A binder for this site had to solve two chemical problems at once: covering a helical surface rich in methionine and tyrosine, and accommodating the acidic side chains and lysine beside it. Burying nonpolar surface is generally favorable, but burying a charge without a partner is costly. The target was a RelE-family toxin from a Flavobacteriales toxin-antitoxin system, and the binder was an antibody Fv. All structures and binding effects described here were computed, not measured.

Target sequence: MWKLEWTPEAEMQYYDILSYWTNHNKSNSYSMKIMNEVEKSEDLLIYNPFIGQEHYLSTPYFKIRSLLVLKNFSIIYRITEKIEILSFWDNRNDPTKLERLTL

Starting antibody: VH: EVQLVESGGGLVQPGGSLRLSCAASGFTFPYYSMHWVRQAPGKGLEWVASILVFIGLKSYADSVKGRFTISADTSKNTAYLQMNSLRAEDTAVYYCARGLGRILDRYGLAYWGQGTLVTVSS VL: DIQMTQSPSSLSASVGDRVTITCRASQSVSLYLAWYQQKPGKAPKLLIYSVDYLQSGVPSRFSGSRSGTDFTLTISSLQPEDFATYYCQQSRSLPYTFGQGTKVEIK

Backbone model:
């Protein structure tokens, strides 16, 4: 099984998304659903990190993968000796903001 | 430097109530999970409750569910454990702890306070 | 609930000895297994998380491993400051549970 770690930026994005939906809905229900699906996704990645699609920001020397979480979110990650979660991304955001992962 | 300082322990009668506090410093408090873990005299560790601070998501051990309430006040960087309907088996040192990662506290409890003793006895 | 069973409950060892403590989970906990050290009158200290990652400041003589639902803490060369009680803990699912502890004593 692979080790999995979140970057501080990815943790912040995940936290911000959960907080937004809890406040927006005045309920934890949807945020708990997101958390459950992220946990399932983490379990899948730990057993096989290659299940995500290669992301368009990949280069031959820096491969980035994407795994869809619910309809509107993506786990953006790379594989080294471990799985490194680079972003928890709301797919409705401006995609150019994601380009800084390669900088 | 991360610091957690518990307070509010003491001697209380069965059926009584007590409120524990955990004052936190050295980190951005709302971004982390906070936990209470207890240890009865001469016994092992037992997880009691957790809170994801900013979203207010709370979890409890079955042994305390309905009697204990975990909460947090982000303006004071403090977590609380309200303990009601106390029983002799609740006698323990109560530690507060912070998870290693924020809402990803499935990695363990990285920082611990010194503990506060709660004694439930007639 | 996931039960965590440690063995042995206690052991006696000398400085320089290789010490092995085992923890068995009643069902799969994936990699969500941590080890703690506790000295009398003190709070627990996180040693190892995710089976084999050393927490910052933990000496390299400590190591962890997994075989299925069996987890092992190893101290390669016991030092005087290592005499303590050790706990495993699973964080795969609620309720989070600890092993009953293993006391390591001076022989």
């Amino acid at each position: 099984m692979w080790k999995l770690e979140w970057t501080p930026e990815a943790e912040m994005q995940y936290y911000d998304i959960l907080s937004y939906w809890t406040n927006h809905n005045k309920s934890n229900s949807y945020s708990m659903k997101i958390m459950n699906e992220v946990e399932k996704s983490e379990d899948l990645l730990i057993y096989n990190p290659f299940i995500g699609q290669e992301h368009y920001l990949s280069t031959p020397y820096f491969k980035i993968r994407s795994l869809l979480v619910l309809k509107n979110f993506s786990i953006i990650y790379r594989i080294t000796e471990k799985i490194e979660i680079l972003s928890f991304w709301d797919n409705r955001n401006d995609p150019t903001k994601l380009e800084r992962l390669t900088l | 430097e991360v610091q957690l300082v518990e307070s509010g322990g003491g001697l209380v009668q069965p059926g009584g109530s007590l409120r524990l506090s955990c004052a936190a410093s050295g980190f951005t408090f709302p971004y982390y999970s906070m936990h209470w873990v207890r240890q009865a005299p001469g016994k092992g560790l037992e997880w009691v409750a957790s809170i994801l601070v900013f979203i207010g998501l709370k979890s409890y051990a079955d042994s305390v569910k309905g009697r204990f309430t975990i909460s947090a006040d982000t303006s004071k960087n403090t977590a609380y454990l309200q303990m009601n309907s106390l029983r002799a088996e609740d006698t323990a040192v109560y530690y507060c702890a912070r998870g290693l990662g924020r809402i990803l506290d499935r990695y363990g409890l990285a920082y611990w306070g010194q503990g506060t003793l709660v004694t439930v006895s007639s | 609930d996931i039960q965590m069973t440690q063995s042995p409950s206690s052991l006696s060892a000398s400085v320089g000895d290789r010490v092995t403590i085992t923890c068995r989970a009643s069902q799969s906990v994936s990699l969500y297994l941590a080890w703690y050290q506790q000295k009398p009158g003190k709070a627990p200290k996180l040693l190892i998380y995710s089976v084999d990652y050393l927490q910052s400041g933990v000496p390299s003589r400590f190591s962890g491993s997994r075989s299925g639902t069996d987890f092992t803490l190893t101290i390669s060369s016991l030092q005087p400051e290592d005499f303590a009680t050790y706990y495993c803990q699973q964080s795969r699912s609620l309720p989070y549970t600890f092993g009953q502890g293993t006391k390591v004593e001076i022989k």

Residues are numbered sequentially along each chain, not by an antibody convention. Each variant was made from, and compared with, the current lead, which at first was the starting antibody.

## Variant 1

The predicted effect of heavy-chain I55Q/light-chain D52N on binding was strongly detrimental. In the lead, I55 in CDR-H2 lay against target L18, and D52 in CDR-L2 formed a salt bridge with target K3. The variant could not be placed reliably on the target, so its contacts were unknown. Either amide could have been costly, one making a nonpolar contact polar and the other removing a charge.

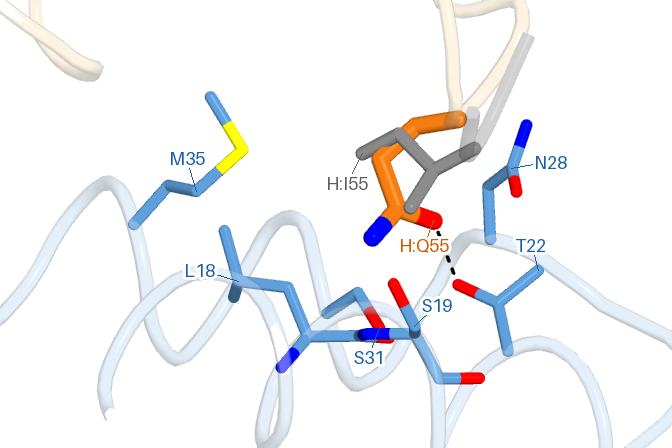
Heavy-chain I55Q near target L18, T22 and N28, with the old side chain in gray, the new one in orange and target residues in blue. The close-ups each come from a single predicted structure, whose polar contacts are dashed; the text counts only contacts that most of the models share.

## Variant 2

Heavy-chain I103L/L104N left predicted binding about the same. In CDR-H3, leucine 103 kept the contacts with target Y14 and Y15 but exchanged L18 for E11. Asparagine 104 gave up packing on target W6 and E11 and only grazed E42, while heavy-chain R102 also lost E11. The contacts did not explain why these losses cost so little.

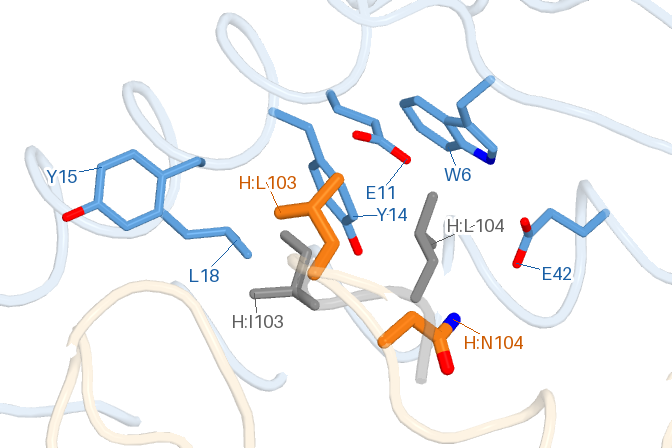
Heavy-chain I103L/L104N with target W6, E11, Y14, Y15, L18 and E42.

## Variant 3

The heavy-chain R102K/light-chain L31H variant was predicted to bind worse. R102 had rested against target E11, M12 and Y15, and L31 in CDR-L1 against target M1, K3 and I46. No dependable model of the new complex emerged. Lysine lacks arginine's broad, flat tip and histidine is more polar than leucine, so either might have weakened packing.

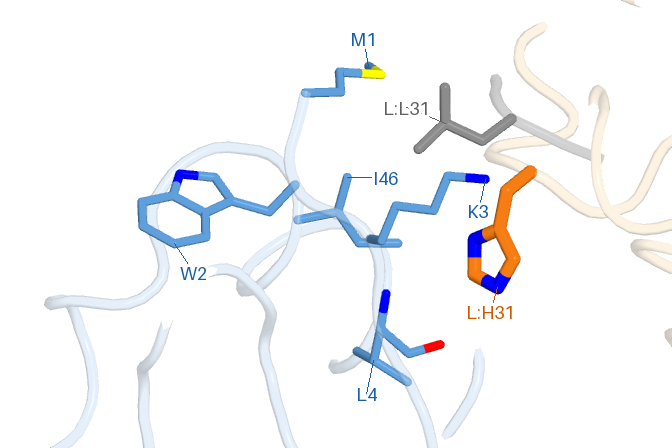
Light-chain L31H beside target M1, K3 and I46.

## Variant 4

The computed effect of heavy-chain Y31L/light-chain Y32E was roughly neutral. Leucine 31 in CDR-H1 kept tyrosine's contact with target Y15 and added M12. Light-chain Y32 had only brushed target E42, D43 and I46, whereas glutamate put a negative charge near target E39, on which heavy-chain R106 no longer packed. A packing gain may have offset a repulsion.

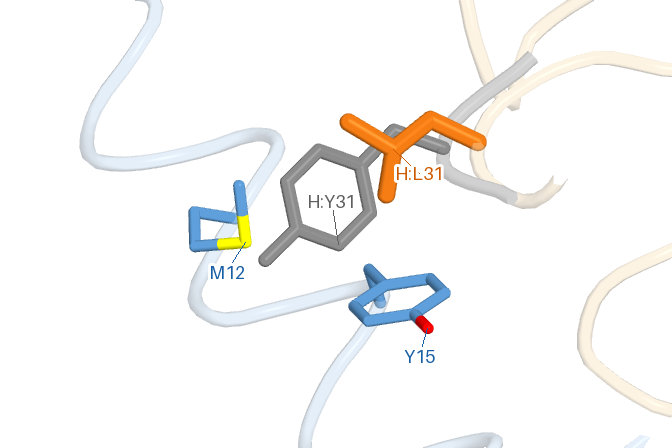
Heavy-chain Y31L beside target M12 and Y15.

## Variant 5

Heavy-chain R106S/light-chain Y53W rendered the antibody less potent at binding in the prediction. R106 in CDR-H3 had packed against target E39 and formed a salt bridge with it, while Y53 in CDR-L2 lay along target K3. The new binding arrangement was uncertain. Serine could not supply that salt bridge, although the bulkier tryptophan may also have fitted poorly.

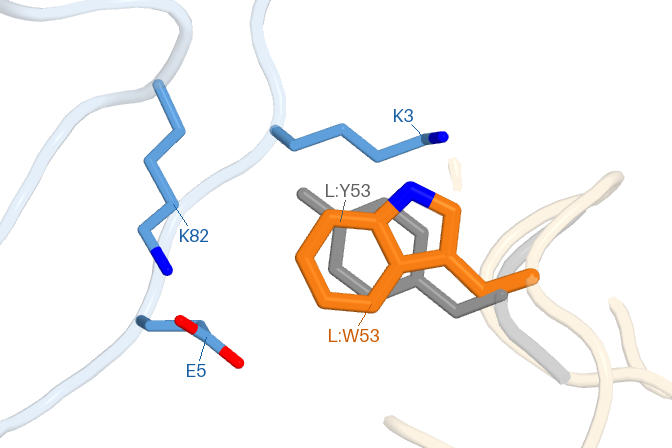
Light-chain Y53W with target K3, E5 and K82.

## Variant 6

The heavy-chain R102K/light-chain R92F variant was expected to bind much worse, and its position on the target was unresolved. Besides altering R102 again, it removed the arginine in CDR-L3 that had paired with target D43. The drop exceeded that of variant 3, which also carried R102K, hinting that the charge at light-chain 92 mattered.

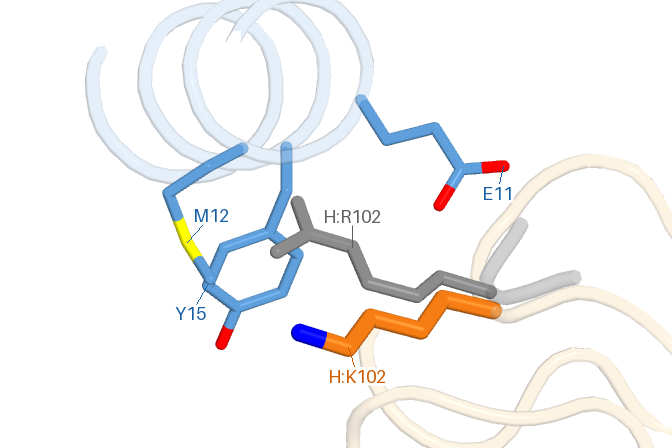
Heavy-chain R102K beside target E11, M12 and Y15.

## Variant 7

The modelled effect of heavy-chain Y107F/light-chain Y53R was detrimental. Y107 in CDR-H3 had hydrogen-bonded to the backbone of target L4, and phenylalanine has no hydroxyl to offer. Arginine at light-chain 53 introduced a positive charge where tyrosine had packed on target K3. Both were plausible liabilities, but there was no trustworthy structure to check them against.

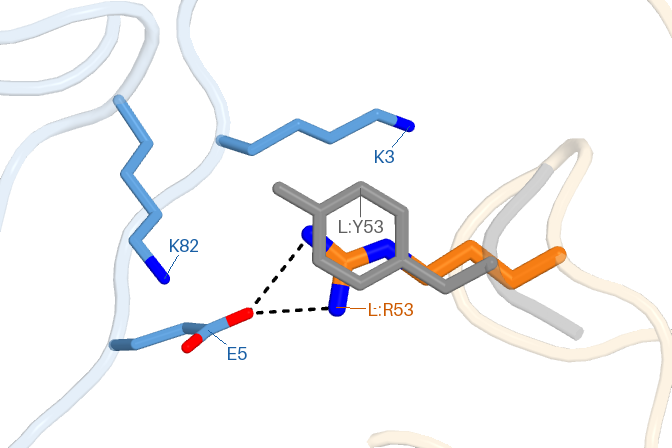
Light-chain Y53R with target K3, E5 and K82.

## Variant 8

Heavy-chain I103L/light-chain Y53R lowered the predicted binding strength, again without a reliable placement. I103 had contacted target Y14, Y15 and L18, and leucine had been tolerated there in variant 2. Suspicion therefore fell on Y53R, shared with variant 7 and possibly repelled by target K3, although it was never tried alone.

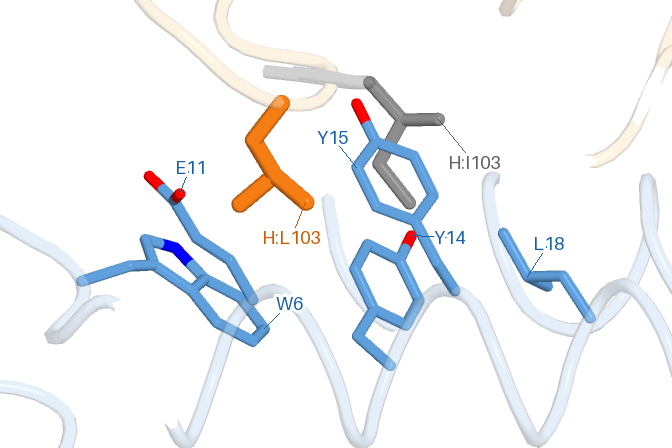
Heavy-chain I103L near target Y14, Y15 and L18.

## Variant 9

The heavy-chain I103P/light-chain L31Y variant was predicted to bind about as well as the lead. Proline retained only target Y15, losing Y14 and L18. Tyrosine 31 kept target M1 and K3, traded I46 for W2, and hydrogen-bonded to the M1 backbone. Gains at the target's N-terminus may have balanced losses on its helices.

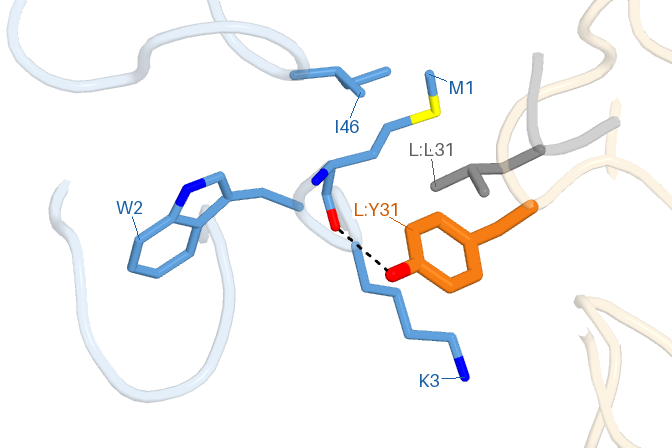
Light-chain L31Y with target M1, W2, K3 and I46.

## Variant 10

The predicted effect of light-chain L31I/L94R was strongly favorable, and this variant became the current lead. Isoleucine 31 kept target M1 and I46 but released K3, and light-chain Y32 settled onto I46. In CDR-L3, L94 had made no consistent contact, whereas arginine just reached target E39.

Meanwhile, heavy-chain R106 lost its salt bridge to E39, heavy-chain D105 came close to that like charge, and heavy-chain R102 lost target E11. Better packing around I46 and added positive charge near the acidic patch may have helped, but these mixed changes did not account for so large a gain.

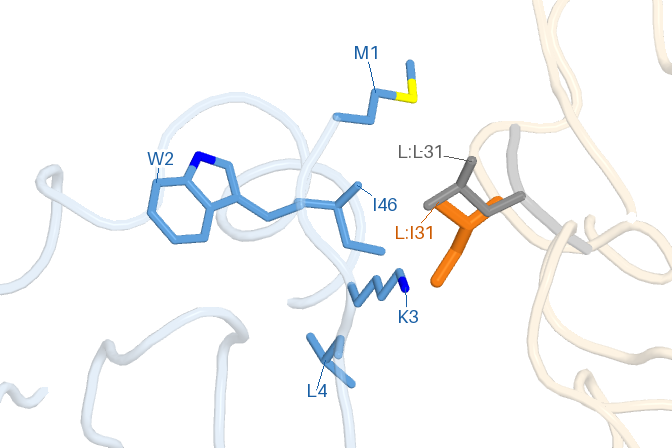
Light-chain L31I beside target M1, K3 and I46.

## Variant 11

Heavy-chain Y107R/light-chain V29I made the antibody a weaker predicted binder. In the new lead, Y107 hydrogen-bonded to target E42, but arginine found no lasting partner. Heavy-chain R106 also lost a salt bridge to target D43, and heavy-chain I55 lost target T22. Neither residue at light-chain 29 made steady contact, so the tyrosine replacement seemed the likelier cause.

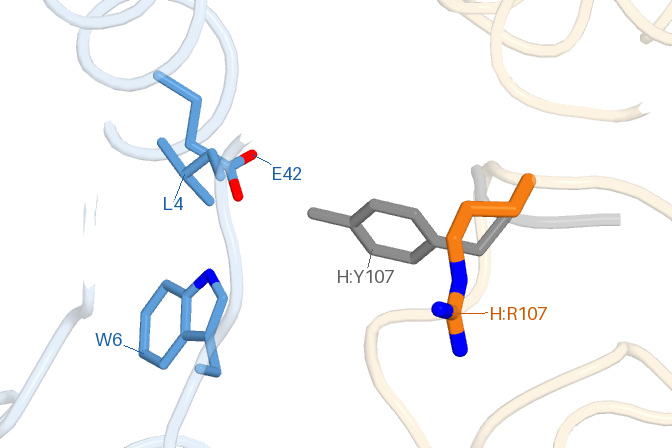
Heavy-chain Y107R with target L4, W6 and E42.

## Variant 12

The light-chain S30D/Y32H variant was computed to bind worse. S30 in CDR-L1 had only skimmed target M1, D43 and I46. Aspartate packed on I46 and Y47 and hydrogen-bonded to Y47, but sat near the negative charge of D43. Histidine 32 lost tyrosine's packing on I46 and merely grazed D43. Repulsion and lost packing may have outweighed the new contacts.

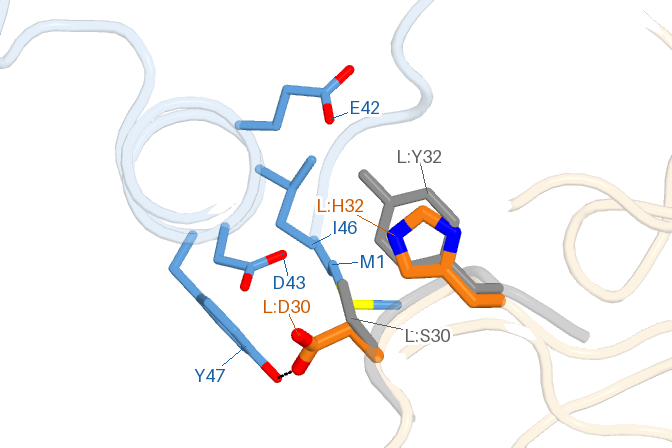
Light-chain S30D/Y32H with target D43, I46 and Y47.

## Variant 13

The expected effect of heavy-chain Y107E/light-chain D52I was strongly detrimental. The hydrogen bond to target E42 and the salt bridge to target K3 both disappeared, and neither new side chain made steady contact. Light-chain Y32 also lost target I46, although heavy-chain R106 regained its salt bridge to target E39. Every variant altering Y107 or D52 fared worse, suggesting that both served as polar anchors.

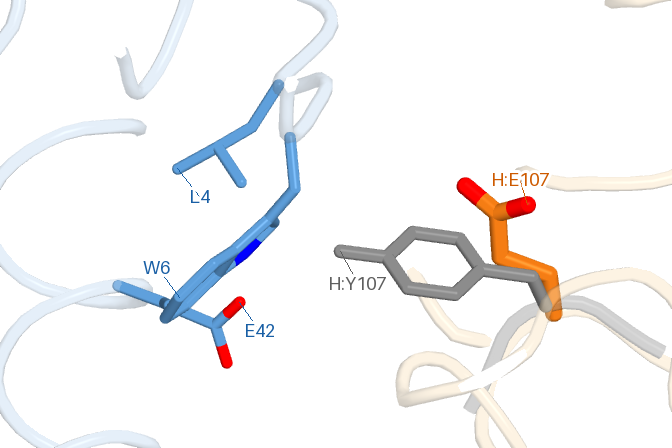
Heavy-chain Y107E with target L4, W6 and E42.

## Variant 14

Heavy-chain L100R/light-chain S30I rendered the antibody more potent in predicted binding, and both replacements were carried forward. Where serine had made only glancing contact, isoleucine packed against target M1, D43 and Y47. Light-chain Y32 gained a hydrogen bond to D43, while heavy-chain L104 lost target E11.

Isoleucine plausibly filled this spot without the repulsion that aspartate had brought. Heavy-chain 100 in CDR-H3 had no steady contact before or after, though an indirect contribution could not be excluded.

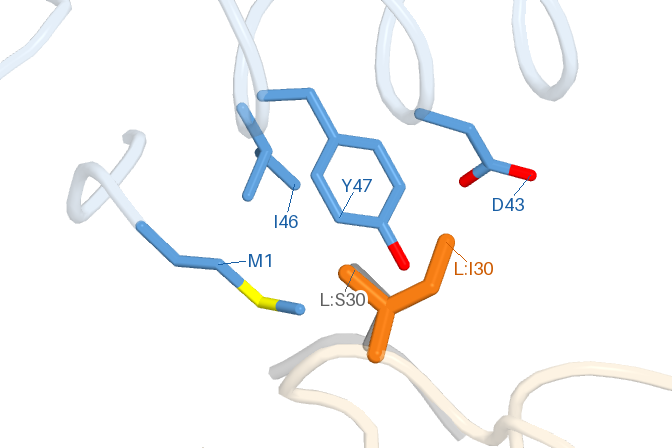
Light-chain S30I with target M1, D43, I46 and Y47.

## Variant 15

The heavy-chain L52V/light-chain Y53V variant was modelled to bind about as well as the lead. Valine 52 in CDR-H2 scarcely reached target M35, on which leucine had packed, and valine 53 lost target K3. Heavy-chain G56 also lost a backbone hydrogen bond to target N28. These contacts appeared dispensable, so any harm from tryptophan or arginine at light-chain 53 probably came from added bulk or charge.

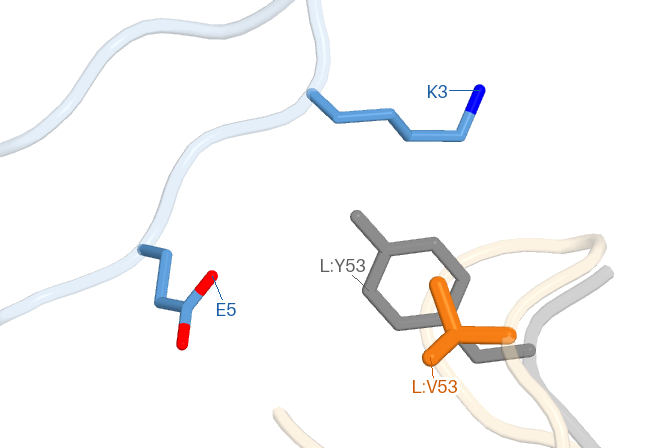
Light-chain Y53V beside target K3 and E5.

## Variant 16

The predicted effect of heavy-chain I103N/light-chain Y32R was detrimental. Asparagine kept target Y14 but lost Y15, the contact that leucine and proline had preserved. Arginine 32 exchanged tyrosine's hydrogen bond to target D43 and packing on I46 for salt bridges with E42 and D43. Heavy-chain R106 also gained a salt bridge to target E39. The added ion pairs, which must compete with water, apparently did not repay the lost packing.

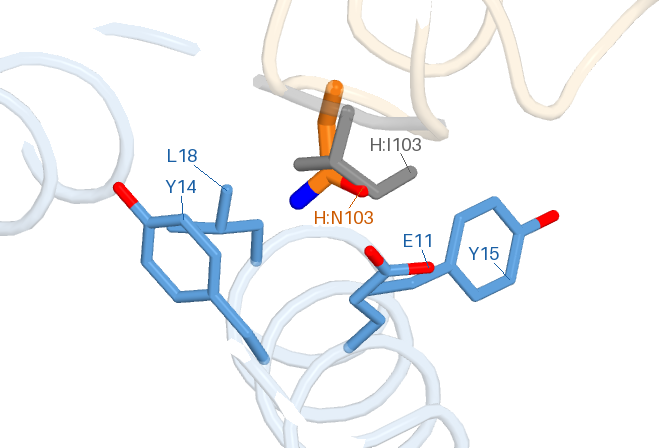
Heavy-chain I103N with target E11, Y14, Y15 and L18.

## Variant 17

Heavy-chain Y31H/L57M raised the predicted binding strength and gave a new lead. Histidine 31 packed on target M12 and Y15, as tyrosine had in the preceding lead. Methionine 57 in CDR-H2 likewise kept leucine's contacts with target M32 and M35.

The differences lay nearby. Heavy-chain F54 traded target L18 for N23, heavy-chain I103 and R102 regained target L18 and E11 respectively, and heavy-chain I55 lost target T22. A smaller ring and a more flexible side chain may have let the loops seat better, but their contributions could not be separated.

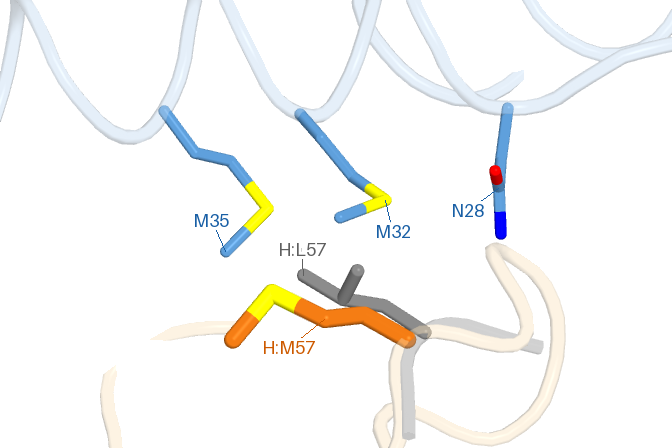
Heavy-chain L57M with target N28, M32 and M35.

## Variant 18

The heavy-chain H31Y/G108K variant was predicted to bind worse, so the lead was retained. The restored tyrosine lost target M12 and made only slight contact with Y15. Heavy-chain R102 also lost M12, and heavy-chain F54 lost target N23. This was consistent with a preference for histidine, but replacing glycine 108 could have reshaped CDR-H3, even though neither it nor lysine held a contact with the target.

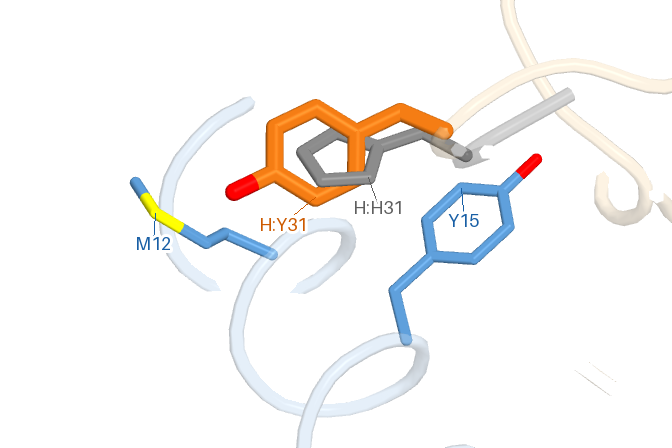
Heavy-chain H31Y beside target M12 and Y15.

## What the predictions favored at this site

The best design overall was variant 17, carrying heavy-chain Y31H/L57M/L100R and light-chain S30I/L31I/L94R. It was predicted to bind far better than the starting antibody, with a confidently modelled interface.

Final antibody: VH: EVQLVESGGGLVQPGGSLRLSCAASGFTFPHYSMHWVRQAPGKGLEWVASILVFIGMKSYADSVKGRFTISADTSKNTAYLQMNSLRAEDTAVYYCARGRGRILDRYGLAYWGQGTLVTVSS VL: DIQMTQSPSSLSASVGDRVTITCRASQSVIIYLAWYQQKPGKAPKLLIYSVDYLQSGVPSRFSGSRSGTDFTLTISSLQPEDFATYYCQQSRSRPYTFGQGTKVEIK

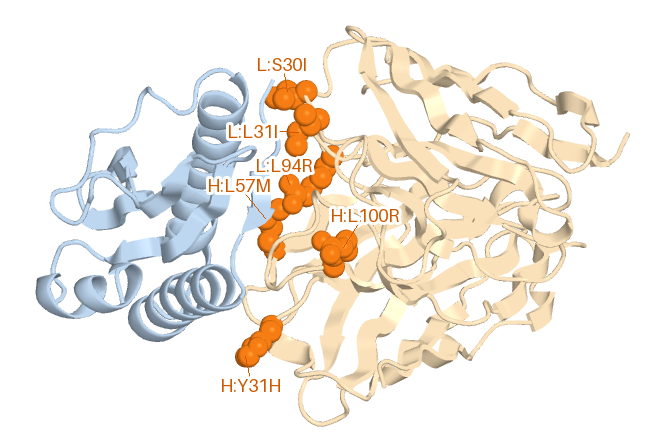
The final complex, with the target in pale blue, the antibody in pale orange and side chains that differ from the start as orange spheres.

Because replacements came in pairs, the preferences that follow are inferences. On the target's helical face, the predictions favored mostly nonpolar cover: heavy-chain F54, I55 and I103 over the Y14, Y15 and L18 region, M57 against target M32 and M35, and the compact H31 ring against target M12 and Y15. Around target M1, I46 and Y47, they favored branched nonpolar side chains at light-chain 30 and 31, with tyrosine at 32.

The target's charges were best met by well-placed partners. In the final model, light-chain D52 paired with target K3, heavy-chain R102 with E11, light-chain R94 with E39, light-chain R92 with D43, and heavy-chain R106 with E42 and D43. Heavy-chain Y107 added a hydrogen bond to target E42. Heavy-chain 52 and 104 and light-chain 53 appeared more forgiving.

The predictions argued against replacing light-chain D52 or R92, or heavy-chain R102, R106 or Y107. They also disfavored amides at heavy-chain 55 and 103, aspartate beside target D43, arginine or tryptophan beside target K3, and giving up packing on target I46 merely to add salt bridges.